Scientist: The target is a DUF3805 domain-containing protein from Flavobacterium: MEIEIVKDNLKKNWNINPYEFWIPLLGEPTENTIYFDSENFENEFGYEKLNRILLEVIIGEIYSFNEAREENVYSQISIREYASLGIFFTNENADWVIYQTHEETIAFAGEKIIAKIKLEWKNWKEKANPWEV

The starting nanobody, numbered sequentially, is: EVQLVESGGGLVQPGGSLRLSCVGSGRGFSRYSVGWYRQAPGQEPEFLARISAKLNTYYADSVKGRFTISRDLAKSTVYLQMDYLKPEDTAVYYCNARSPKLMSEAWGQGTQVTVSS

Colleague: All the structures and binding changes here are computed, and none has been confirmed by measurement.

Scientist: What does L102V do in the nanobody's CDR3?

Colleague: Predicted binding is much weaker. L102 rests against the target's E132, and with valine the model finds no reliable binding position. The shorter, branched side chain may fit poorly, but that contact alone hardly explains so large a loss.

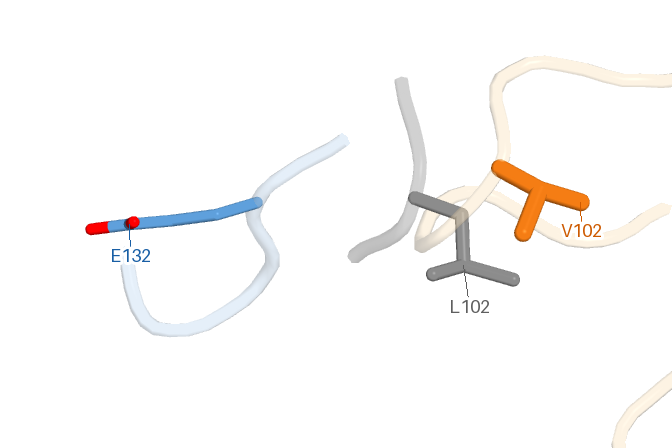
L102V beside the target's E132, with the old side chain gray, the new one orange and target residues blue. Each close-up shows one of several predicted models, with close polar atoms joined by dashes; a bond that most other predictions lack is treated as absent in the text.

Scientist: How about S33L in CDR1 with M103P in CDR3?

Colleague: That mutant comes out far behind in the prediction. In the baseline, S33 hydrogen-bonds to the target's E103, and M103 lies against the target's L26 and W131. Leucine cannot make that bond and proline restricts the backbone, but without a dependable model of the complex, neither can be singled out.

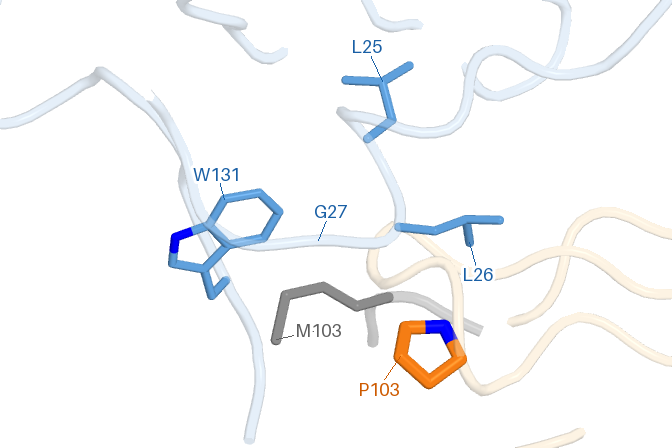
M103P laid onto the baseline pose, with the target's L25, L26, G27 and W131.

Scientist: And N56D in CDR2, with L102G and S104R in CDR3?

Colleague: Together they are predicted to be very damaging. The binding position is again uncertain. N56 hydrogen-bonds to the target's E104, which could repel an aspartate, and glycine removes the side chain touching the target's E132. The binder's S104 has no consistent contact to lose.

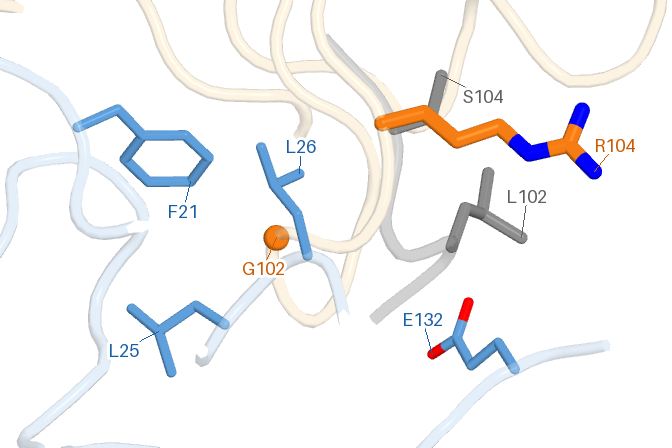
L102G and S104R laid onto the baseline pose, with the target's F21, L25, L26 and E132.

Scientist: What happens with R98K and E105P, both in CDR3?

Colleague: The mutant is predicted to bind far more weakly. Both original residues touch the target's F21, and R98 also forms salt bridges with the target's E67 and E103. Lysine keeps the charge, while proline might distort the loop, though no convincing pose emerges to test that idea.

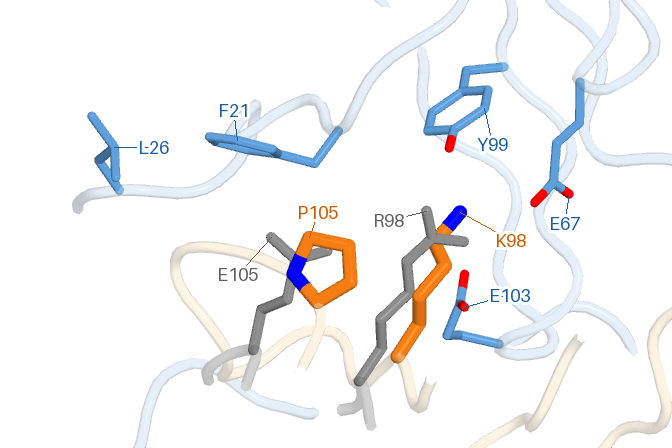
R98K and E105P, with the target's F21, L26, E67, Y99 and E103.

Scientist: Take R31G in CDR1, with P100Y and K101R in CDR3.

Colleague: Predicted binding is weaker. The nanobody shifts, and Y100 reaches an aromatic patch that includes the target's F21, W22, Y99 and W131. But glycine gives up R31's salt bridge to the target's E132, and R101 lacks the bridges K101 makes to the target's D37 and E132. Those losses may outweigh the added packing.

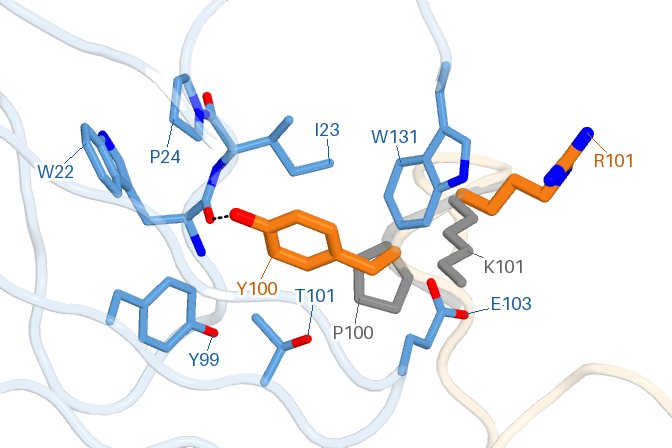
P100Y and K101R, with the old binder laid onto the new pose near the target's W22, Y99, E103 and W131.

Scientist: What about N56P, R98N and M103I?

Colleague: The combination is predicted to be harmful. P56 loses the hydrogen bond to the target's E104, and N98 trades salt bridges with the target's E67 and E103 for a hydrogen bond to its H102. I103 adds contact with the target's I23, but the pose shifts and the binder's R50 also loses its bridge to E103. Lost charge pairing is a plausible cost.

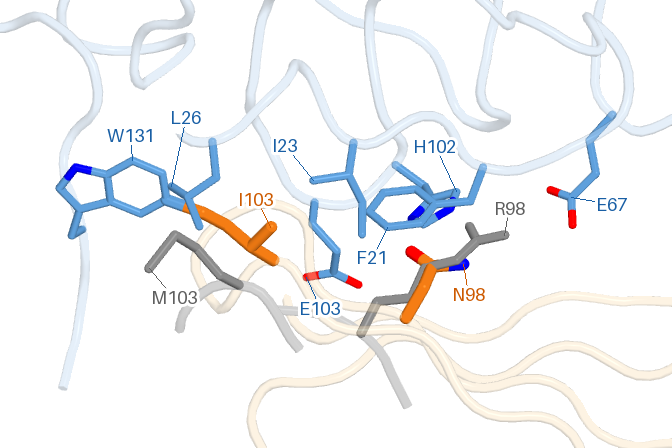
M103I and R98N, with the target's F21, I23, L26, E67, H102, E103 and W131.

Scientist: How does Y58D in CDR2 fare with S104G?

Colleague: It falls behind in the prediction. Y58 lies against the target's H102 and hydrogen-bonds to its E104. Aspartate contacts the target's S84, L85 and H102, but drops the E104 bond and brings negative charge to an acidic surface, which may be unfavorable. G104 only grazes the target.

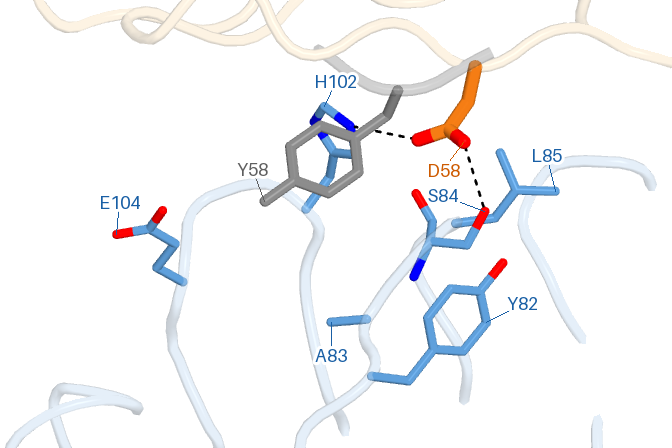
Y58D, with the target's Y82, A83, S84, L85, H102 and E104.

Scientist: And R50S with Y58N, both in CDR2?

Colleague: Here predicted binding is weaker. S50 still reaches the target's H102 but cannot replace arginine's salt bridge to the target's E103. N58 touches the target's S84 instead of H102 and E104. Losing either the charge or the ring could matter.

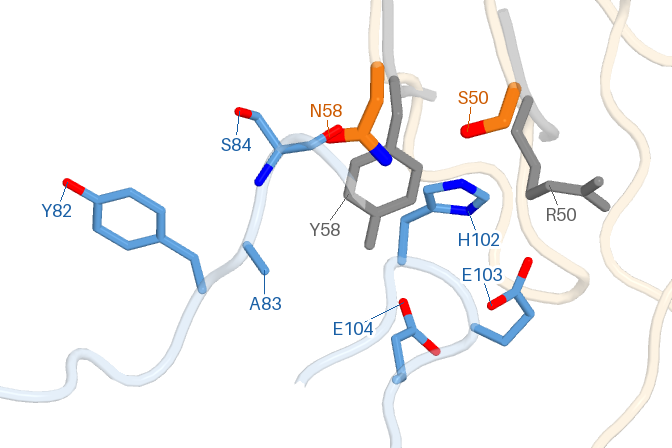
Y58N and R50S, with the target's Y82, A83, S84, H102, E103 and E104.

Scientist: Suppose CDR3 gets P100F, K101F and L102K.

Colleague: That set is predicted to be damaging. F100 spreads over the target's F21, P24, Y35 and Y99, and K102 pairs with the target's E132. However, F101 only rests on the target's W131, giving up lysine's salt bridges to D37 and E132 and its backbone bond to E132. This acidic spot probably suits a positive side chain better.

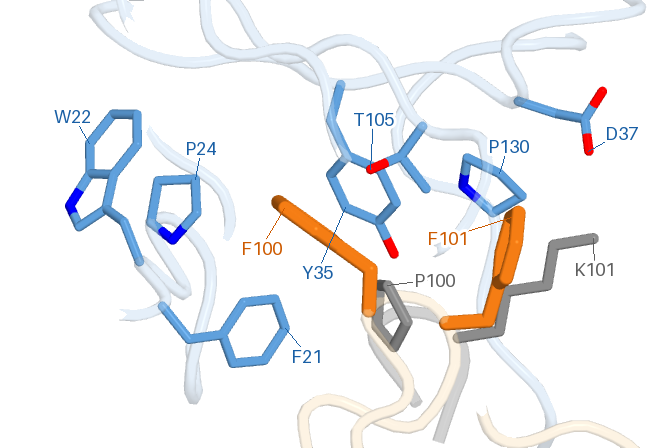
P100F and K101F, with the target's F21, W22, P24, Y35, D37, T105 and P130.

Scientist: What does R50K do alongside S104G?

Colleague: The pair is predicted to bind more weakly. K50 keeps the contact with the target's H102 and the bridge to its E103, yet the binder's S33 and R98 lose their polar bonds to E103. Arginine may organize that cluster better. G104 makes no lasting contact, though it could loosen the loop.

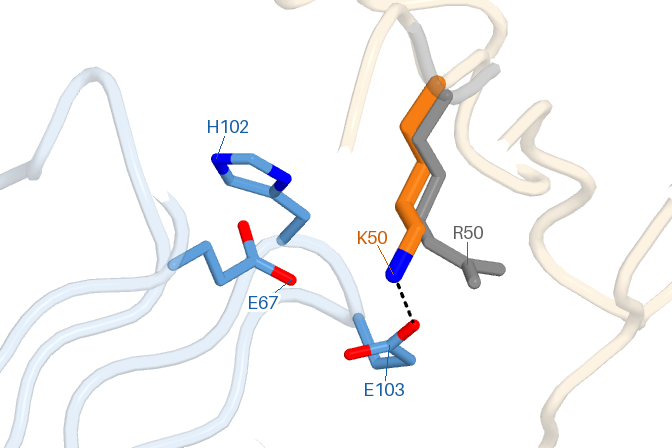
R50K, with the target's E67, H102 and E103.

Scientist: How about R50F with Y59V, also in CDR2?

Colleague: These come out behind in the prediction. F50 stays against the target's H102 but has no charge for its E103, and the binder's S33 loses its bond to E103 too. Y59 only brushes the target's S84 and L85, so position 50 seems the likelier cause, although it isn't isolated.

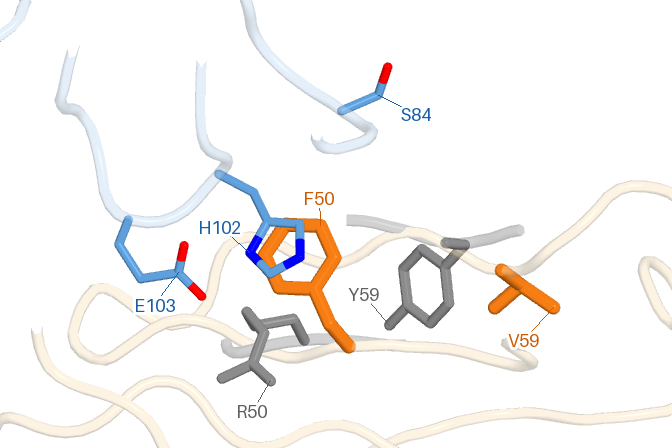
R50F and Y59V, with the target's S84, H102 and E103.

Scientist: And R50H, P100F and L102S together?

Colleague: Predicted binding is weaker. F100 covers much of the target's aromatic patch, but S102 nearly lets go of the target's E132. Histidine, usually uncharged, loses R50's bridge to the target's E103, and the binder's S33 and R98 lose their bonds there as well. These losses could mask any benefit from the ring.

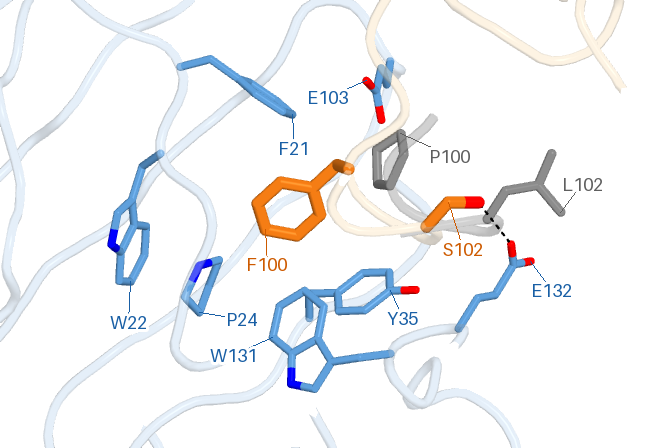
P100F and L102S, with the target's F21, W22, P24, Y35, E103, W131 and E132.

Scientist: What about P100F with K101R?

Colleague: This mutant is predicted to bind more tightly, and it becomes the baseline. Proline touches the target's F21, E103 and T105. In a shifted pose, phenylalanine also reaches the target's P24, Y35, Y99, T101 and W131, a largely nonpolar surface suited to a ring. R101 keeps the bridge to the target's D37 and the backbone bond to E132, and adds hydrogen bonds to the target backbone at E103 and E104. Unlike the earlier mutants with a ring at 100, this one retains R31, R50 and a positive residue at 101 together, which may let the packing pay off.

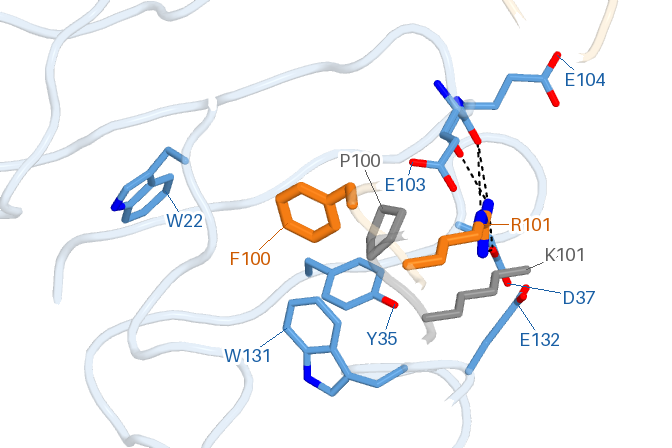
P100F and K101R, with the target's W22, Y35, D37, E103, E104, W131 and E132.

Scientist: On that baseline, what do Y58F and M103A do?

Colleague: They are predicted to be tolerated, with essentially no change, so neither is kept. In this pose, Y58 hydrogen-bonds to the target's E70. Phenylalanine gives that up, stays on the target's S84 and L85, and adds H102. A103 still touches the target's I23 and W131, as methionine does. Neither the hydroxyl nor the long side chain seems essential.

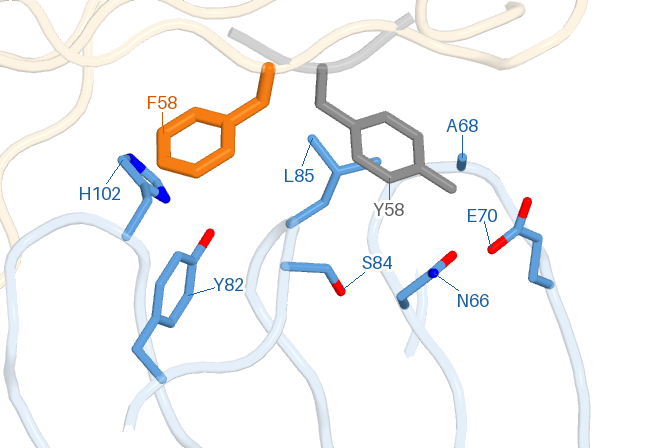
Y58F, with the target's N66, A68, E70, Y82, S84, L85 and H102.

Scientist: And A53S in CDR2, with Y58F and R98V?

Colleague: The trio is predicted to be advantageous, and all three carry forward. A53 has no regular contact, whereas S53 hydrogen-bonds to the target's E103. F58 again trades the bond to the target's E70 for packing on H102. V98 stays on the target's F21 without arginine's bridge to E67, so that charge appears dispensable here. The serine's new bonds are a plausible source of the gain, but the mutations aren't separated.

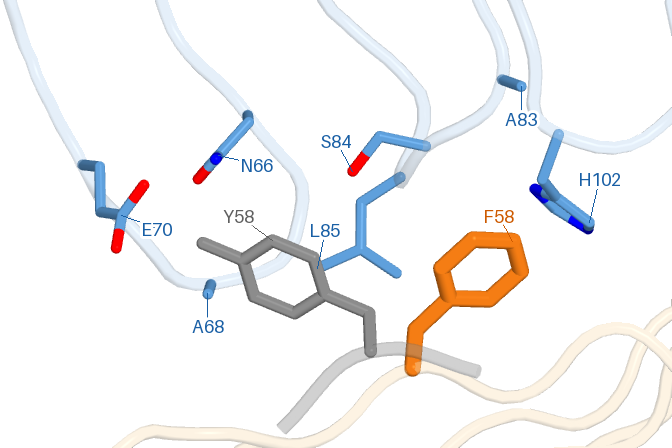
Y58F, with the target's N66, A68, E70, A83, S84, L85 and H102.

Scientist: What does M103A do by itself now?

Colleague: Predicted binding is stronger, so it joins the baseline. Methionine here touches the target's I23, L25, L26 and W131, while alanine keeps only L26. The contacts don't explain the gain. A small side chain may let the loop settle more easily, though the same mutation brought no net benefit when paired with Y58F on the previous baseline.

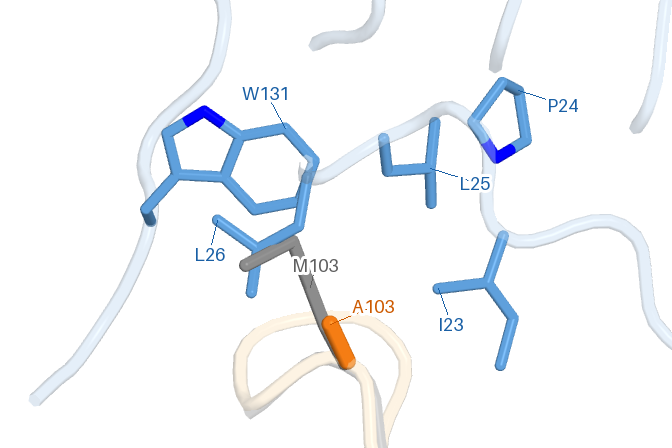
M103A, with the target's I23, P24, L25, L26 and W131.

Scientist: Which design is best overall?

Colleague: The one carrying A53S, Y58F, R98V, P100F, K101R and M103A. Its predicted binding is much stronger than the starting nanobody's, and its interface is modelled with confidence: EVQLVESGGGLVQPGGSLRLSCVGSGRGFSRYSVGWYRQAPGQEPEFLARISSKLNTFYADSVKGRFTISRDLAKSTVYLQMDYLKPEDTAVYYCNAVSFRLASEAWGQGTQVTVSS

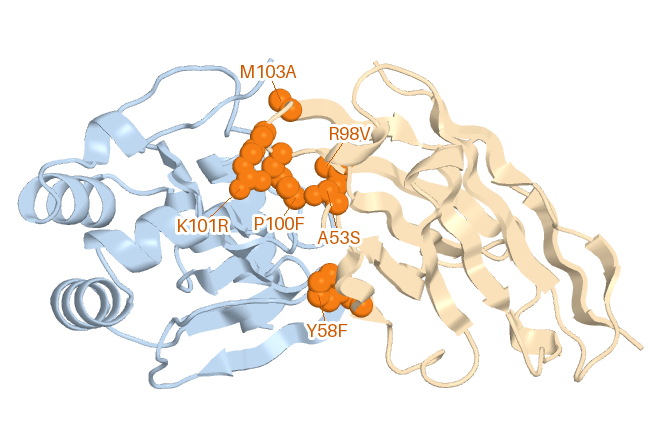
The whole final complex, with the target pale blue, the binder pale orange and side chains that differ from the start as orange spheres.

Scientist: So what does this target want from a binder?

Colleague: The predictions favor well-placed positive charges and hydrogen-bonding groups against its acidic residues. In the final model, the binder's R31 pairs with the target's E132, R50 with E67, K54 with E104, and R101 with D37. The binder's S33 and S53 bond to the target's H102 and E103. In the framework, Y37 bonds to the target's E67, E44 pairs with its R69, and F47 rests on its A68 and L85.

They also favor nonpolar side chains on the neighboring patches: phenylalanine at binder position 100 against the target's F21 and Y99, a ring at 58 against its L85 and H102, and leucine at 102 beside its E132 and V133. Valine suffices at binder position 98, and alanine is preferred to methionine at 103 in the final setting.

They argue against replacing the binder's R50 or L102, removing the charge at 31 or 101, putting aspartate at 56 or 58, and introducing proline at 56, 103 or 105. Of those warnings, only L102V rests on a mutation made alone, so the others are less certain.